# Fitting a helical minibinder to a methionine sulfoxide reductase

The starting design is a 63-residue minibinder that lays two helices across the strands and loops of a peptide methionine sulfoxide reductase from an unclassified Devosia.

Target sequence: MDTSPSAVWSALSRWPLGYFTATYSGRRYGVTRTVLTAGRSMKLWAEELGGNDRISLNIYAPPSGDPTLKPCEMPIDKVTAFVLGARPEPSAAPPR

Starting binder: SVEEAEDAFILAIPDIEKEVLKEVERRISGLSSRRRRRILRKISERLMEIMEEGLKEIREAYQ

Helix 1 runs past the target's Y60 and N58, forming salt bridges with its R40, K70, K43 and R54. Helix 2 covers target W45, L36 and T37. All structures here are computer models, and every effect on binding is predicted from them rather than measured.

## 1. P14F

The binder's P14, in helix 1, rests on target N58 and K70. Is P14F one to keep, cut or shrug at? Keep: predicted binding improves greatly, making this the running best.

Phenylalanine holds those contacts and reaches target S41. It probably fills the space better, and removing proline may steady the helix.

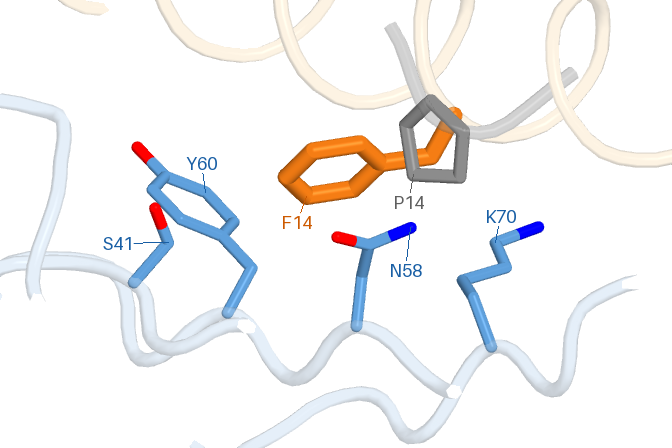
P14F beside target S41, N58, Y60 and K70, with the old side chain gray, the new one orange and target residues blue. Here and below, any dashes link polar atoms that lie close in one sampled model; some don't hold up in repeat predictions, and the text doesn't count them.

## 2. R41E

In helix 2, R41 hydrogen-bonds to target T32 and lies against W45. Does R41E improve binding? No, it is predicted to make it much worse.

Glutamate only grazes W45 and loses the T32 bond. The target's nearby E47 may also repel it.

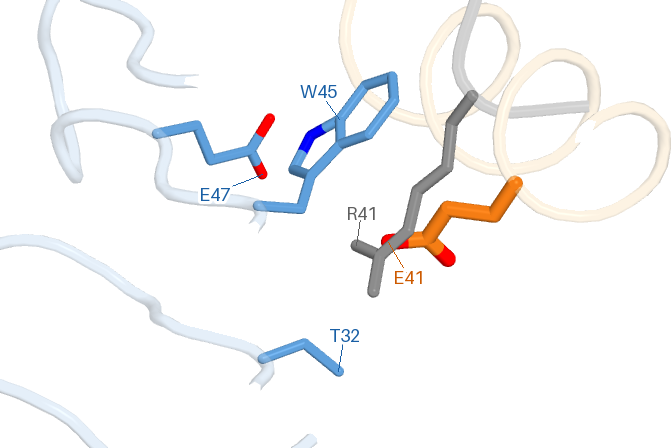
R41E with target T32, W45 and E47.

## 3. D7W

D7, in helix 1, sits against target Y60 and hydrogen-bonds to it. Does D7W send predicted binding up, down or nowhere? Sharply down.

Tryptophan touches Y60 without the bond, while binder L11, F14 and M51 lose contacts. Its bulk may disturb how the helices sit.

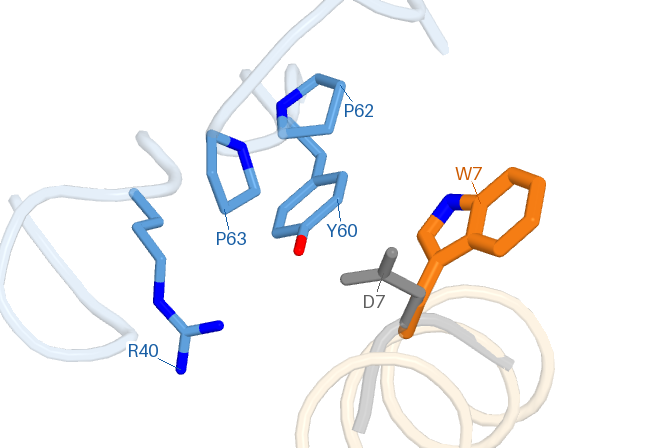
D7W with target R40, Y60, P62 and P63.

## 4. D7E

Is D7E, replacing that same partner of target Y60, bad news? No, it is good news for predicted binding, and it joins the running best.

Glutamate also touches Y60 without the hydrogen bond, so that bond looks dispensable. The contacts do not explain the gain.

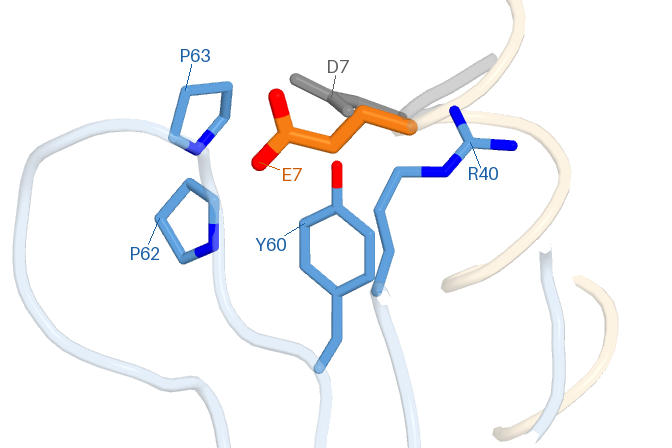
D7E with target R40, Y60, P62 and P63.

## 5. L21R

L21, in helix 1, nestles against target W45, C72 and E73. Is binding impaired by L21R? Yes, severely, in the prediction.

Arginine adds a hydrogen bond to target S56 and a salt bridge to E73, but approaches the target's positive K43 and R54. Repulsion may outweigh the new bonds.

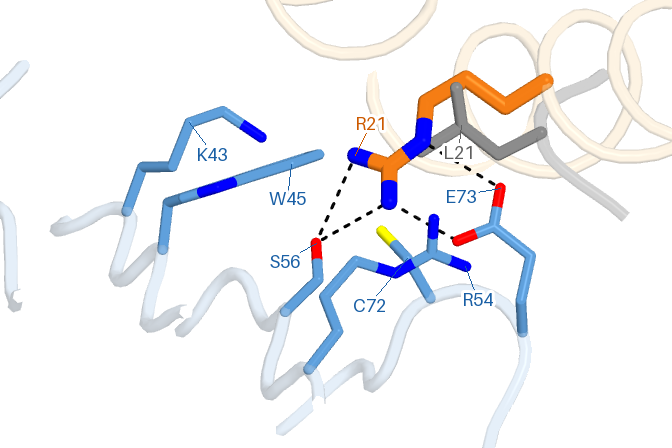
L21R with target K43, W45, R54, S56, C72 and E73.

## 6. K18R/L21K/R37S

In helix 1, K18 touches target C72, and L21 meets W45, C72 and E73. In helix 2, R37 contacts target E47 and bonds to the backbone around N52. Would K18R/L21K/R37S bind better or worse than the running best? Better, the models predict, and all three replacements carry forward.

R18 bonds to the target backbone at C72 and M74, and S37 bonds to target R54. K21 engages target S56 and E73 as arginine did, without the close like charges. That may help, but no single replacement can take the credit.

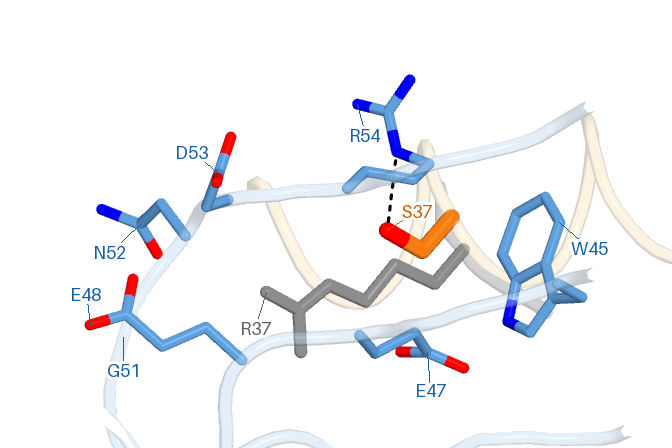
R37S with target W45, E47, N52 and R54.

## 7. R41Y

Binder R41 now forms a salt bridge with target E47, besides contacting T32 and W45. Is R41Y a gain, a loss or a matter of indifference? Predicted binding is flat, so arginine stays.

Tyrosine retains only the W45 contact, suggesting that aromatic packing can stand in for the polar bonds.

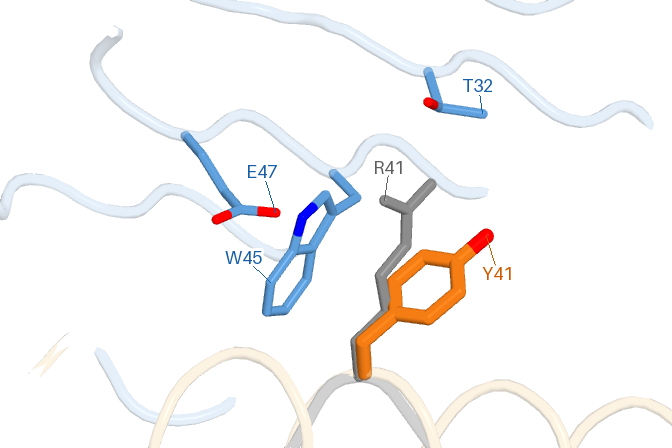
R41Y with target T32, W45 and E47.

## 8. S44H

S44, in helix 2, just brushes target K43 and S56. Does S44H improve binding? No, modelled binding weakens.

Histidine presses against K43, while binder K21 loses its salt bridge to target E73 and binder R41 its bond to T32. The ring may displace useful neighbours.

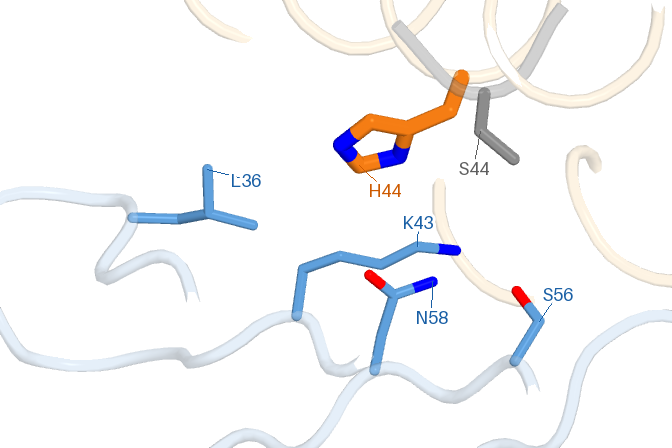
S44H with target L36, K43, S56 and N58.

## 9. S44F

S44F puts phenylalanine in place of that same lightly engaged serine. Up, down or flat? Predicted binding goes far down.

The ring meets target K43 and W45, but binder R41 again loses T32, and binder M48 leaves K43. Both rings tried here point toward crowding.

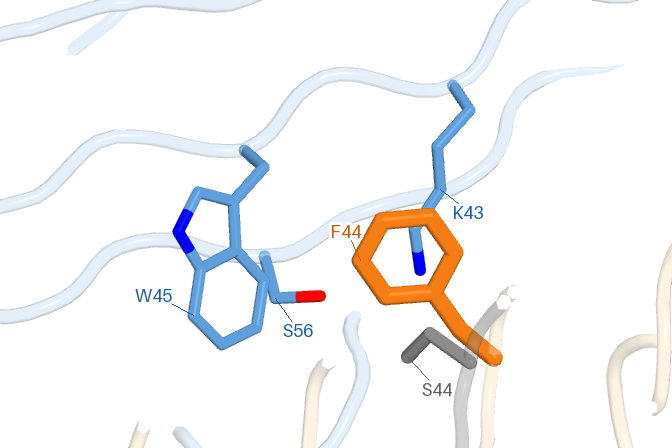
S44F with target K43, W45 and S56.

## 10. R18S

Binder R18 lies along the target loop at P71 and C72, bonding to the backbone of C72 and M74. Is R18S bad news? Neither good nor bad for predicted binding, so R18 remains.

Serine still touches C72 and bonds to its backbone, which may be enough.

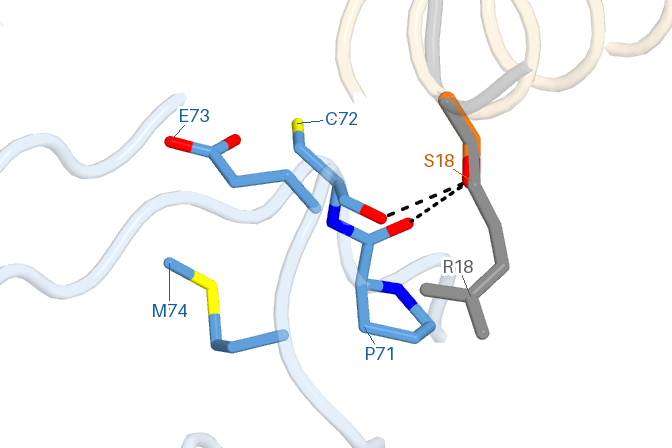
R18S with target P71, C72, E73 and M74.

## 11. L55E

L55, in helix 2, leans on target T37. Does L55E impair binding? No, it is predicted to be preserved, and the running best is unchanged.

Glutamate keeps T37 and adds a salt bridge to target R40. The cost of shedding water may cancel that attraction.

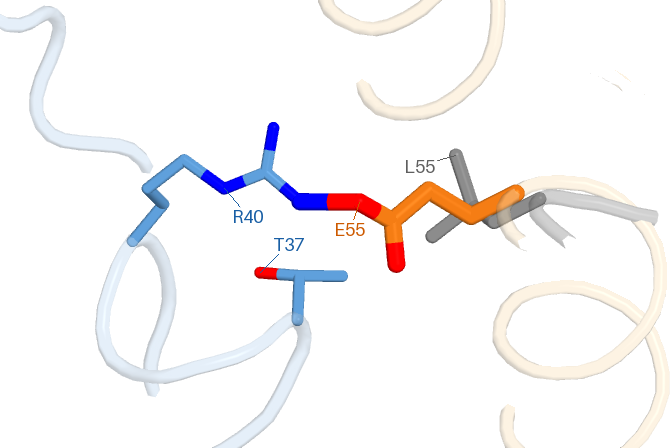
L55E with target T37 and R40.

## 12. L40R

The binder's L40, in helix 2, scarcely reaches target W45, R54 and E73. If you were ordering L40R, should you expect better or worse binding? Worse: predicted binding drops.

Arginine pairs with target E73, but binder K21 loses its own bridge there. The new charge also sits near target R54, so the exchange probably adds repulsion.

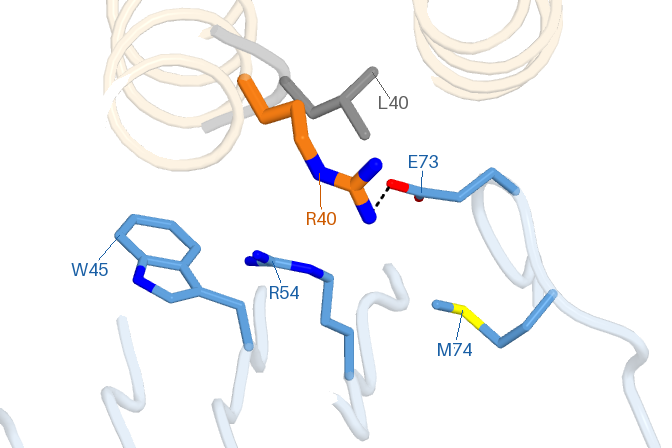
L40R with target W45, R54, E73 and M74.

## 13. I10V

I10, in helix 1, contacts target T37 and Y60. What is the call on I10V: keep, cut or indifferent? Indifferent: computed binding is level, and isoleucine stays.

The shorter valine gives up T37 but holds Y60, perhaps the more important partner.

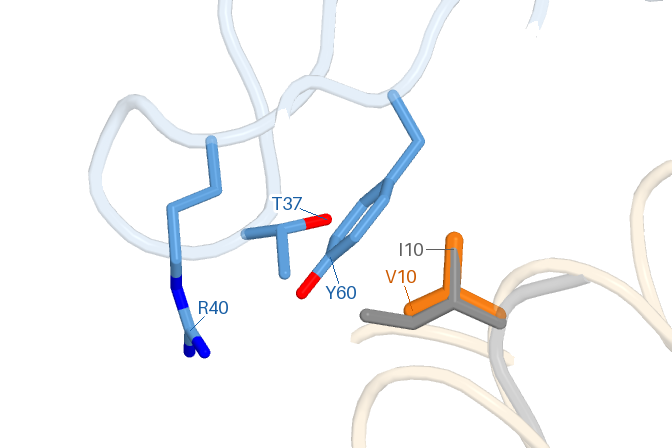
I10V with target T37, R40 and Y60.

## 14. R41W

Binder R41 still spans target T32, W45 and E47. Does R41W improve binding? No, the prediction is roughly neutral, and it is not adopted.

Tryptophan lies against target K43 and W45. As with tyrosine, a broad ring seems to offset the lost polar bonds.

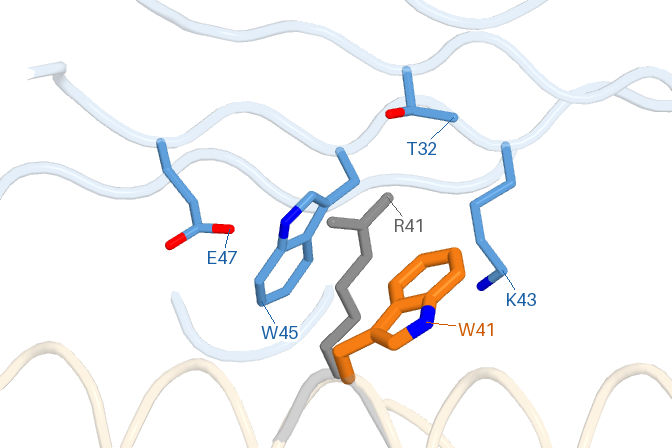
R41W with target T32, K43, W45 and E47.

## 15. R18D

Binder R18 holds the target loop at P71, C72 and M74. Which way, if any, does R18D move predicted binding? Down.

Aspartate touches target C72 and bonds to the backbone of E73. Since serine is tolerated, negative charge near E73 is a likelier culprit than short reach.

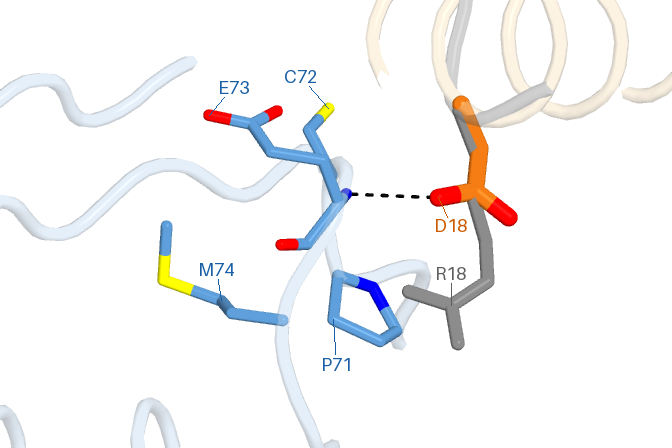
R18D with target P71, C72, E73 and M74.

## 16. I10A/R18E/R41M

Binder I10 meets target T37 and Y60, R18 holds the target's C72 loop, and R41 spans target T32, W45 and E47. Is I10A/R18E/R41M bad news? Yes, predicted binding is far worse.

Alanine keeps only Y60, glutamate only C72 and methionine only W45. Lost bonds, thinner packing and an acid near target E73 could all contribute, but their effects cannot be separated.

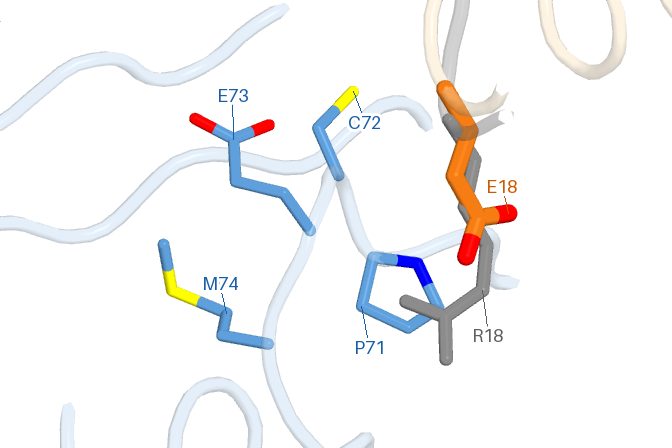
R18E with target P71, C72, E73 and M74.

## What this target wants

The best design carries D7E/P14F/K18R/L21K/R37S and is predicted to bind far better than the start, with a confidently modelled interface.

Final binder: SVEEAEEAFILAIFDIEREVKKEVERRISGLSSRRRSRILRKISERLMEIMEEGLKEIREAYQ

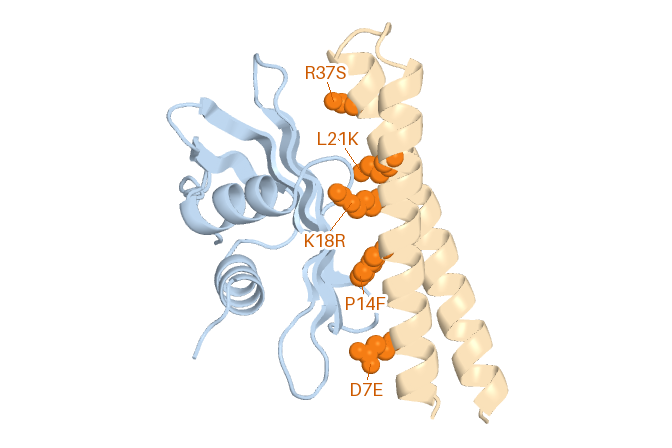
The final complex, with the target pale blue, the binder pale orange and side chains that differ from the start as orange spheres.

On binder helix 1, the predictions favor phenylalanine at 14, against target S41, N58 and K70, and glutamate at 7, beside target Y60. Position 10 accepts isoleucine or valine. Position 18 suits arginine or serine, both able to bond to the target's C72 backbone. Lysine at 21 and serine at 37 are supported only as a package with R18.

On helix 2, they favor arginine or a large aromatic at 41, covering target W45, and a small residue at 44. Position 55 takes leucine or glutamate.

They disfavor acids at binder positions 18 and 41, bulky rings at 7 and 44, and arginine at 21 or 40, where a salt bridge to target E73 comes with positive charge close to target R54.